# Designing a minibinder against a Cystobacterineae transporter

The target is a transporter from Cystobacterineae.

Target sequence: MRTSLLVLTLFSMPALAASPLTGLLAEYETGPAAIFQNDGRYGPSGTSYSAEDLQQNATLYRTWRAAVEARLGARHGLILLYAPFDVTTRTTLSRDIDFRGTVFPAGTVVDSRYLFDGFRGSYLFRLIDGERFKWDIGASVQIRNALVGWGAVDGSRYSQESDIGVVGALKTRLRYELPSRVWAGLEADALSTFGLVGNTTGGIYDVALTLGVPLNTRGDVNAYARLRLLGGGADVTRRNIYNWGNFGFAVLGVQADLVSLVERGLSTP

Starting binder: MEELLDFFFLGADDEKLENDPFGRKRDYITLDELKDGLKKSKKEIKNVKNPKKKLIYLIFYFIFYPIYKVVKAIQ

Co-folded model of the target and the binder:
Amino acid sequence: MRTSLLVLTLFSMPALAASPLTGLLAEYETGPAAIFQNDGRYGPSGTSYSAEDLQQNATLYRTWRAAVEARLGARHGLILLYAPFDVTTRTTLSRDIDFRGTVFPAGTVVDSRYLFDGFRGSYLFRLIDGERFKWDIGASVQIRNALVGWGAVDGSRYSQESDIGVVGALKTRLRYELPSRVWAGLEADALSTFGLVGNTTGGIYDVALTLGVPLNTRGDVNAYARLRLLGGGADVTRRNIYNWGNFGFAVLGVQADLVSLVERGLSTP
Amino acid sequence: MEELLDFFFLGADDEKLENDPFGRKRDYITLDELKDGLKKSKKEIKNVKNPKKKLIYLIFYFIFYPIYKVVKAIQ
């Protein structure tokens, strides 16, 4: 069993490295973001609080993402993604909240910062490569840079917690193209660390539905609209840290195949 | 309407918050501010003369209004 798995792994790596570059897809999206859930508890005496305590549930933010996918041969994809999320919300607290040993009394005007930056690398294998339908499966690894900060506007109190972590995920991607060349997509990343990285239990899910249209006849530049649910968090028992978020996004984006565009430019007089 | 588009899609920041402990610009809109922006935009759209601009504003009104309703309902 282990020998057969190792041989399959070693055999697959040379085939990937020999595959020609068949596409280089750049993608950028931006639009409104909402916080549906942002639960936190920080410190041994920390108060359990919610997005409602910070008025985040009554607030809209903005977001952006950028990604590049290298298509290799007929079936392989390598994706790099940068998905920053760094927002600050001002509110007047309705109750006392202990954050990391600092008590913010009811009536305090605070700024709360939530940083969740992510660099994600993904590999996808194209299981189904049909004329109108494609199904990819694979895995992702994400480096998570997180910060939660609280500061009273009057300067009387401040505390922040920051962390860098790694999360693995399984990935799937579906794409369906209508005869009109309008296309629909579904992407999902999900998995938990399962406590295998020290005393940290954490997870992430990133599920998106997409509708896209070509902007040119060849279809190498596309505009799209996307709805996304992004969530997850960590429970770091040793440090008495718990955070769990659930965020919604409604974005517009552009995707361009840079290999196709370069080949067109070389062929044009 | 342009104020909403500038904020959400073009990266425009609001003015700096007074006494900001993180040194950051205001990077959010409250639901009340979105509601008021949608009321202003609805009135503005009625007076837009350029038909392409009017259509674009109508499209974004129909994007932002459901977002407002969904987030309000979850609140």

All structures and binding effects here are computed predictions; none is measured experimentally.

## Pro21 to Asp, Leu31 to Phe

Judged against the reference (the best design so far, here the starting binder), these changes confer diminished predicted binding. Pro21 originally rests on target Asp111, while Leu31 contacts target Ala58 and shares a backbone hydrogen bond with it. The variant cannot be placed reliably, so repulsion between the new Asp21 and target Asp111 is only a possibility.

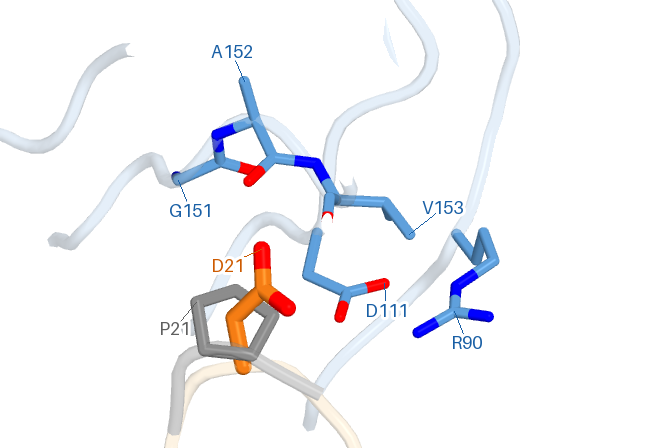
Pro21 to Asp near target Arg90, Asp111 and Gly151, with the old side chain gray, the new one orange and target residues blue. Each close-up shows one of several predicted models, with close polar atoms joined by dashes; the discussion ignores those that don't recur across predictions.

## Phe9 to Tyr, Asp13 to Met, Asp20 to Ile, Phe64 to Trp

One would expect this variant to bind more weakly than the reference. Tyr9 keeps the phenylalanine's contacts, while Ile20 and Trp64 offer little or no contact. Met13 gives up a salt bridge to target Arg62, which also loses hydrogen bonds to the backbone of binder Phe7 and Ala12. These losses may contribute, but no change is isolated.

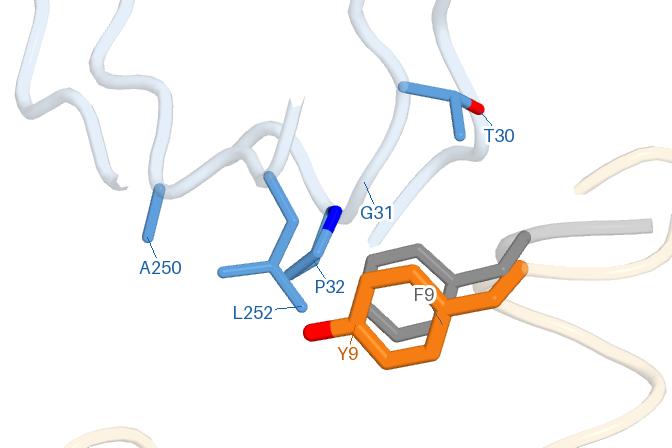
Phe9 to Tyr beside target Thr30, Gly31, Pro32 and Leu252.

## Phe8 to Ile, Ala12 to Trp, Asp20 to Tyr, Gln75 to Leu

With these changes, the binder is predicted to bind far less avidly. In the reference, Phe8 lies against target Pro32, Leu60 and Tyr61, and the Ala12 backbone bonds to target Arg62. Removing that ring or crowding the loop could spoil the fit, though the variant yields no dependable structure.

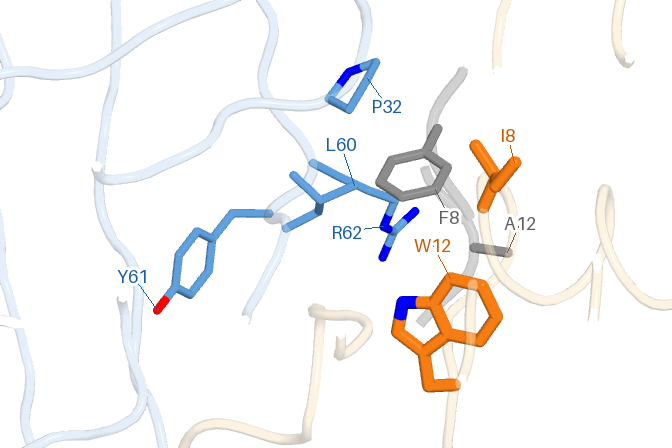
Phe8 to Ile and Ala12 to Trp, with target Pro32, Leu60, Tyr61 and Arg62.

## Asp6 to Asn

Asp6 to Asn confers improved predicted binding, and the variant becomes the reference. The change removes a negative charge from the first helix, but neither side chain steadily touches the target, so contacts do not explain the gain.

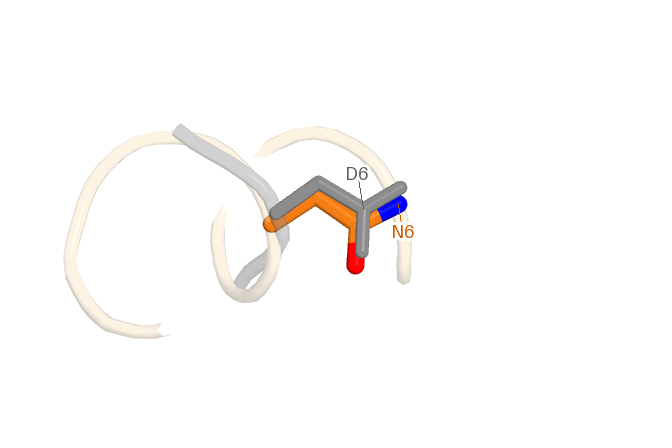
Asp6 to Asn, with no target residue close enough to draw.

## Asp13 to Gly, Asn47 to Glu

This variant is expected to bind more tightly, and both changes carry forward. In the outgoing reference, Asp13 only grazes target Arg62. Gly13 makes no steady contact, but neighboring Asp14 gains a salt bridge to that arginine, perhaps because glycine frees the loop. Position 47, in the second helix, has no steady contact either way; the credit cannot be divided.

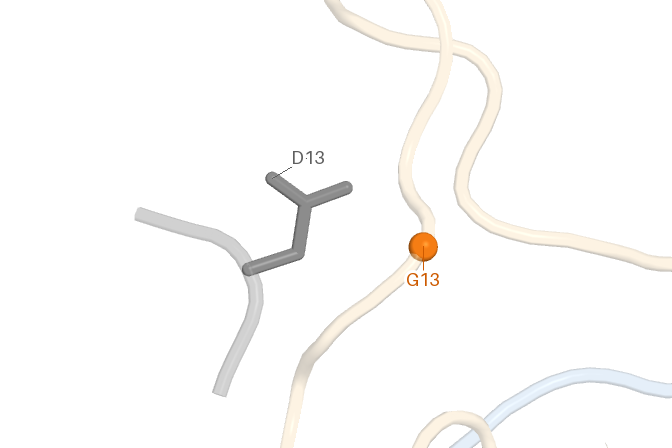
Asp13 to Gly, with the old binder overlaid on the new pose and no target residue nearby.

## Phe7 to Leu, Phe8 to Arg, Asn19 to Asp, Phe22 to Leu

The predictions suggest that this variant binds far less avidly. It strips away the rings that meet target Arg62 (Phe7), Pro32 and Leu60 (Phe8), and the patch around Tyr158 (Phe22). Lost packing and a charge on a nonpolar surface are plausible causes, but no trustworthy pose emerges.

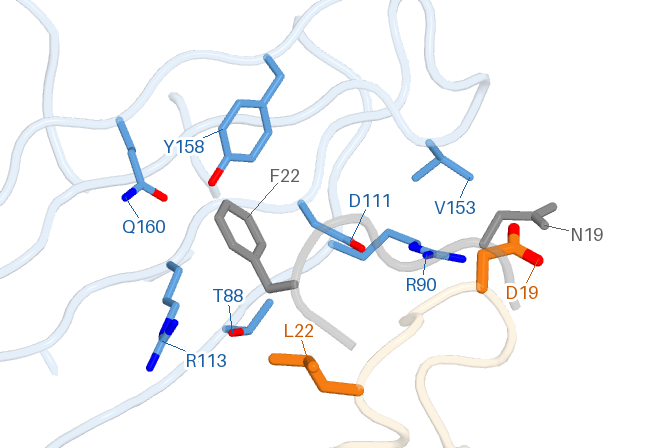
Phe22 to Leu and Asn19 to Asp, overlaid on the earlier pose near target Asp111, Arg113, Val153 and Tyr158.

## Asp20 to Ser

Judged against the reference, Asp20 to Ser confers improved computed binding and is kept. The loop's Asp20 holds a negative charge close to target Asp111, whereas serine hydrogen-bonds to it. Replacing repulsion with a small, neutral partner probably explains the benefit.

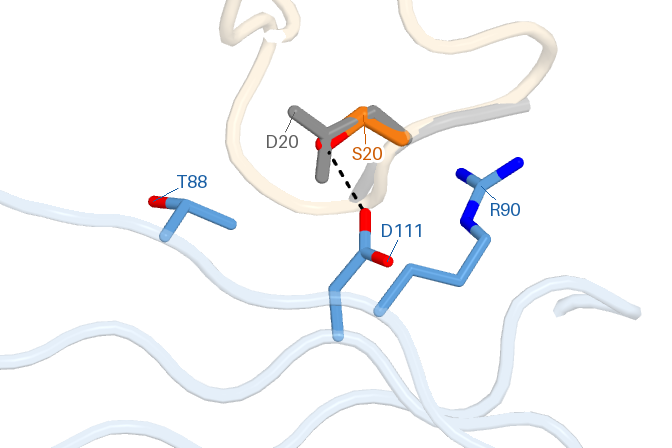
Asp20 to Ser beside target Thr88, Arg90 and Asp111.

## Phe9 to Asp, Asp14 to Pro, Arg24 to Ile, Tyr28 to Glu

One would expect this variant to bind far more weakly. Position 9 abandons target Thr30, Gly31, Pro32 and Leu252 for a salt bridge with Arg62, while positions 14 and 24 lose their salt bridges. Glu28 still meets target Thr59 and Tyr61 but no longer reaches Thr88, Thr89 or Arg90. The new charge pair apparently cannot repay these losses.

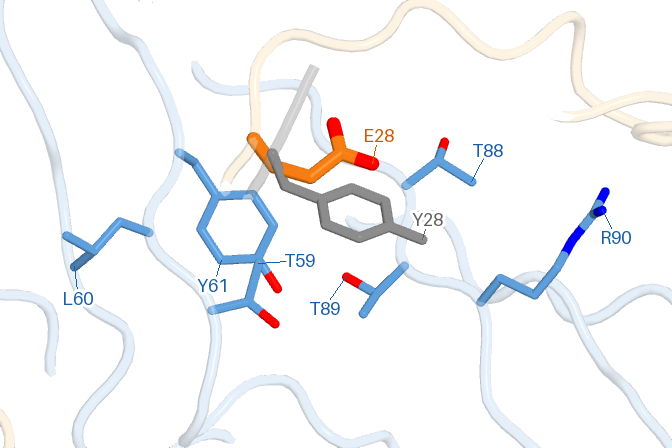
Tyr28 to Glu among target Thr59, Tyr61, Thr88, Thr89 and Arg90.

## Leu10 to Asn

With Leu10 to Asn, the binder is modelled as binding less avidly. Neither residue steadily contacts the target, yet Phe9 loses touch with target Pro32, and Arg24 loses its hydrogen bond to target Thr88. Asparagine favors helices less than leucine does, so it may unsettle the first helix.

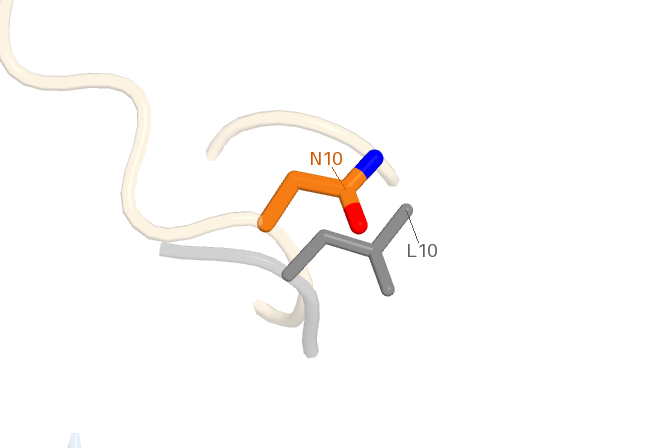
Leu10 to Asn, with no target residue within drawing range.

## Ile74 to Trp

Ile74 to Trp confers essentially no change in predicted binding, so isoleucine stays. From the third helix, both residues lean on target Phe36, and tryptophan adds a hydrogen bond to its backbone. An extra bond need not help, possibly because it replaces one to water.

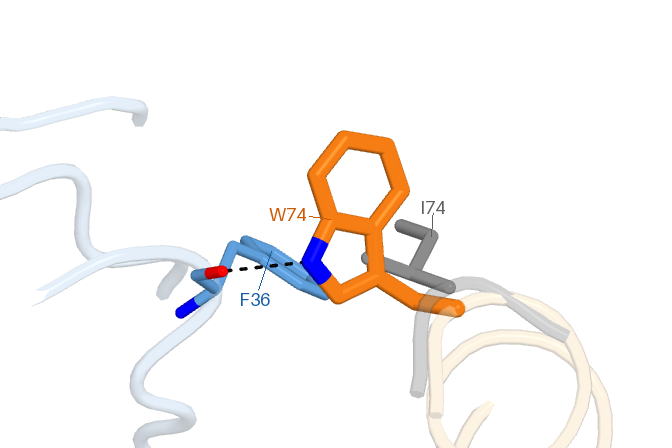
Ile74 to Trp against target Phe36.

## Asn19 to Phe, Tyr28 to Ile

Compared with the reference, this variant is expected to bind more weakly. Phe19 firms up glancing contacts with target Arg90 and Val153. Ile28, however, loses the tyrosine's packing against target Thr88 and Thr89 and its hydrogen bond to the Arg90 backbone. The missing ring and hydroxyl may outweigh the gain, although first-helix contacts also rearrange.

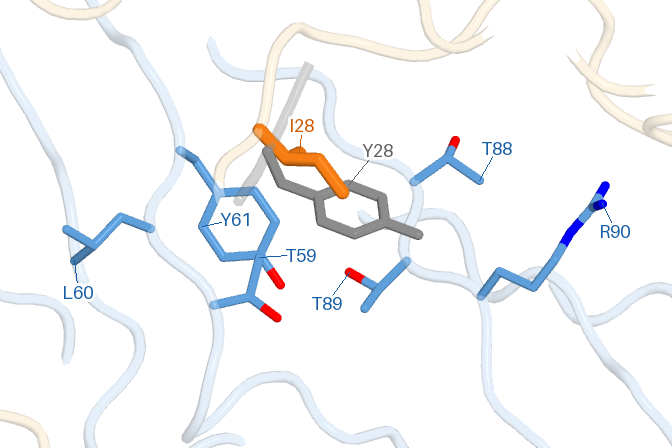
Tyr28 to Ile near target Thr59, Tyr61, Thr88 and Arg90.

## Asn19 to Gly

With Asn19 to Gly, the binder is predicted to bind much as before, and the reference stands. Both residues merely brush target Arg90 and Val153, suggesting that this loop asparagine contributes little.

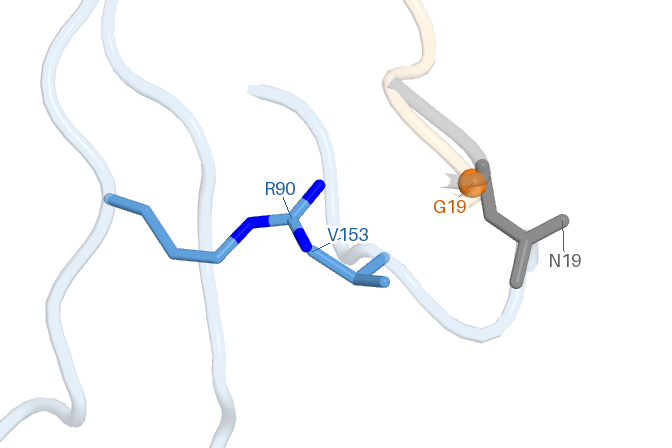
Asn19 to Gly beside target Arg90 and Val153.

## Phe9 to Leu, Leu17 to Val, Phe22 to Gly, Tyr28 to Ile

These changes confer greatly diminished predicted binding. Every side chain shrinks: Leu9 scarcely reaches the target, Val17 leaves target Arg90, Gly22 vacates the patch around target Tyr158, and Ile28 retains only target Thr59 and Tyr61. The binder shifts and Ser20 loses its hydrogen bond, consistent with several supports failing together.

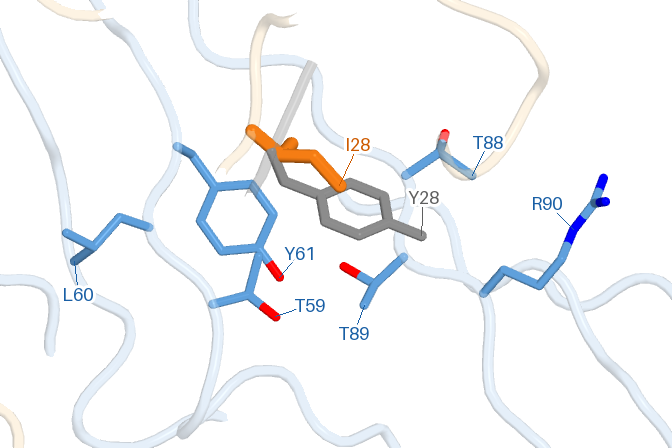
Tyr28 to Ile with target Thr59, Tyr61, Thr88 and Thr89.

## Phe22 to Ile

One would expect the Phe22 to Ile variant to bind more weakly. The loop's phenylalanine spans target Asp111, Arg113, Gly149, Trp150 and Tyr158, of which isoleucine keeps only Asp111 and Tyr158. This isolated change suggests that hydrophobicity is not enough: a broad, flat ring covers these strands better than a branched chain.

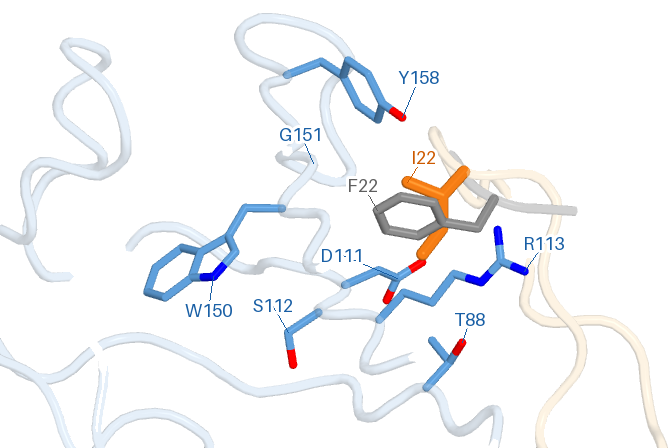
Phe22 to Ile among target Asp111, Arg113, Trp150 and Tyr158.

## Phe8 to Val, Phe9 to His, Phe22 to Tyr, Asp27 to Met

With these changes, the binder is computed to bind far less avidly. Tyr22 preserves most of the ring's packing and hydrogen-bonds to the backbone of target Gly149 and Trp150, while Met27 gains a backbone bond with target Arg62. But Val8 loses steady contact, and His9 trades the surface around target Pro32 for Arg62. Lost first-helix packing is the likelier cause, though it is not tested separately.

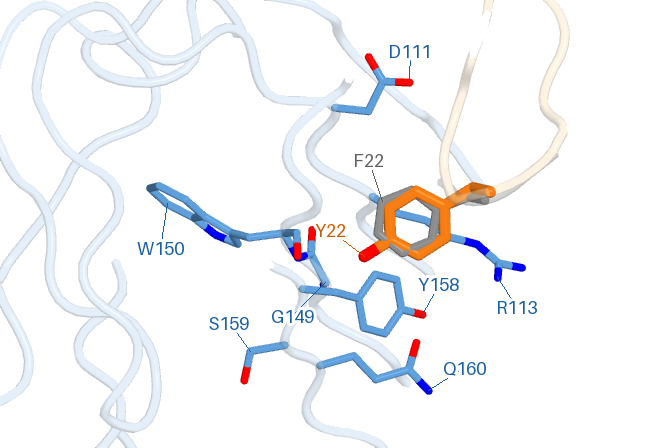
Phe22 to Tyr near target Asp111, Gly149, Trp150 and Tyr158.

## Asp14 to Gly, Arg24 to Ser, Phe62 to Tyr, Ile74 to Ala

Together these changes confer improved predicted binding, and all carry forward. Ser24 keeps the packing and hydrogen bond with target Thr88, losing a salt bridge to target Asp86 but also a close approach to the target's like-charged Arg113. Gly14 surrenders the salt bridge to target Arg62, Ala74 still touches target Phe36, and binder Tyr62 makes no steady contact. Reduced repulsion and a more adaptable loop may help; evidently neither salt bridge is essential in this combination.

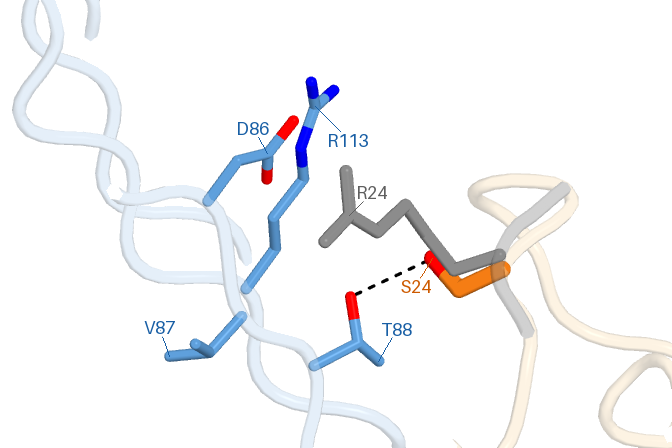
Arg24 to Ser beside target Asp86, Thr88 and Arg113.

## Ile29 to Ser

The Ile29 to Ser variant is expected to bind more weakly than the new reference. Serine preserves the loop's backbone hydrogen bond with target Leu60 but loses the packing against it, suggesting that the nonpolar side chain matters too.

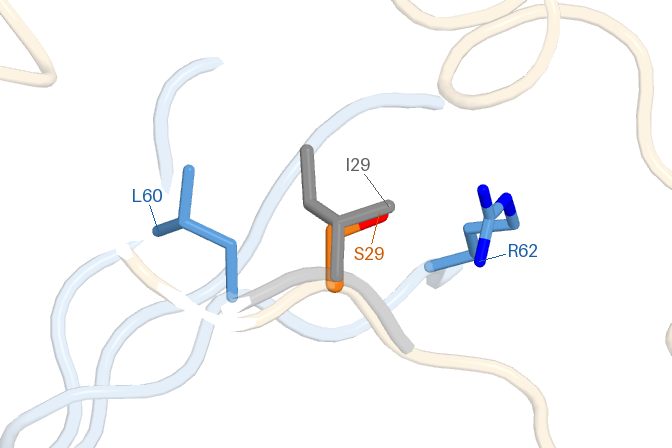
Ile29 to Ser near target Leu60 and Arg62.

## The resulting design

The best design combines Asp6 to Asn, Asp13 to Gly, Asp14 to Gly, Asp20 to Ser, Arg24 to Ser, Asn47 to Glu, Phe62 to Tyr and Ile74 to Ala. It is predicted to bind far better than the starting binder, with a confidently modelled interface.

Final binder: MEELLNFFFLGAGGEKLENSPFGSKRDYITLDELKDGLKKSKKEIKEVKNPKKKLIYLIFYYIFYPIYKVVKAAQ

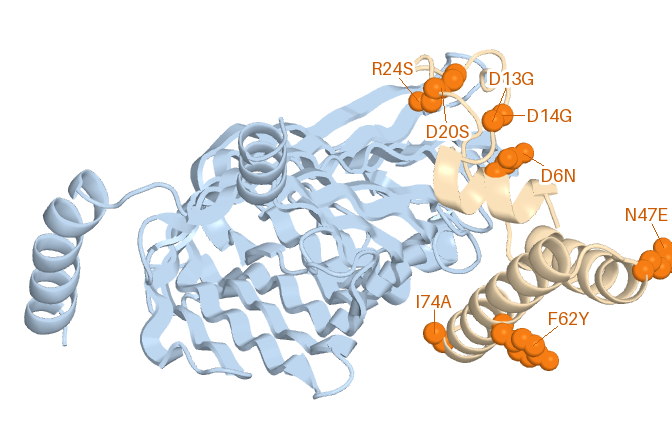
The final complex, with the target pale blue, the binder pale orange and side chains that differ from the start as orange spheres.

## What this target wants from a binder

The predictions favor aromatic rings laid across the target's strands. In the final model, binder Phe7, Phe8 and Phe9 together cover target Thr30 to Pro32, Leu60 to Arg62, Val251 and Leu252. Binder Phe22 covers the patch around target Trp150 and Tyr158, and Tyr28 reaches from target Tyr61 to Arg90. Of these rings, only Phe22 is tested alone.

They also favor a nonpolar side chain at binder position 29 against target Leu60, and a small, neutral hydrogen-bonding residue at position 20 facing target Asp111. Serine at binder position 24 and glycines at 13 and 14 appear suitable, though only as parts of combined changes.

The predictions argue against shrinking the rings or swapping them for charged residues, placing negative charge beside target Asp111, and putting asparagine at binder position 10. An added hydrogen bond or salt bridge seems a poor trade for lost packing.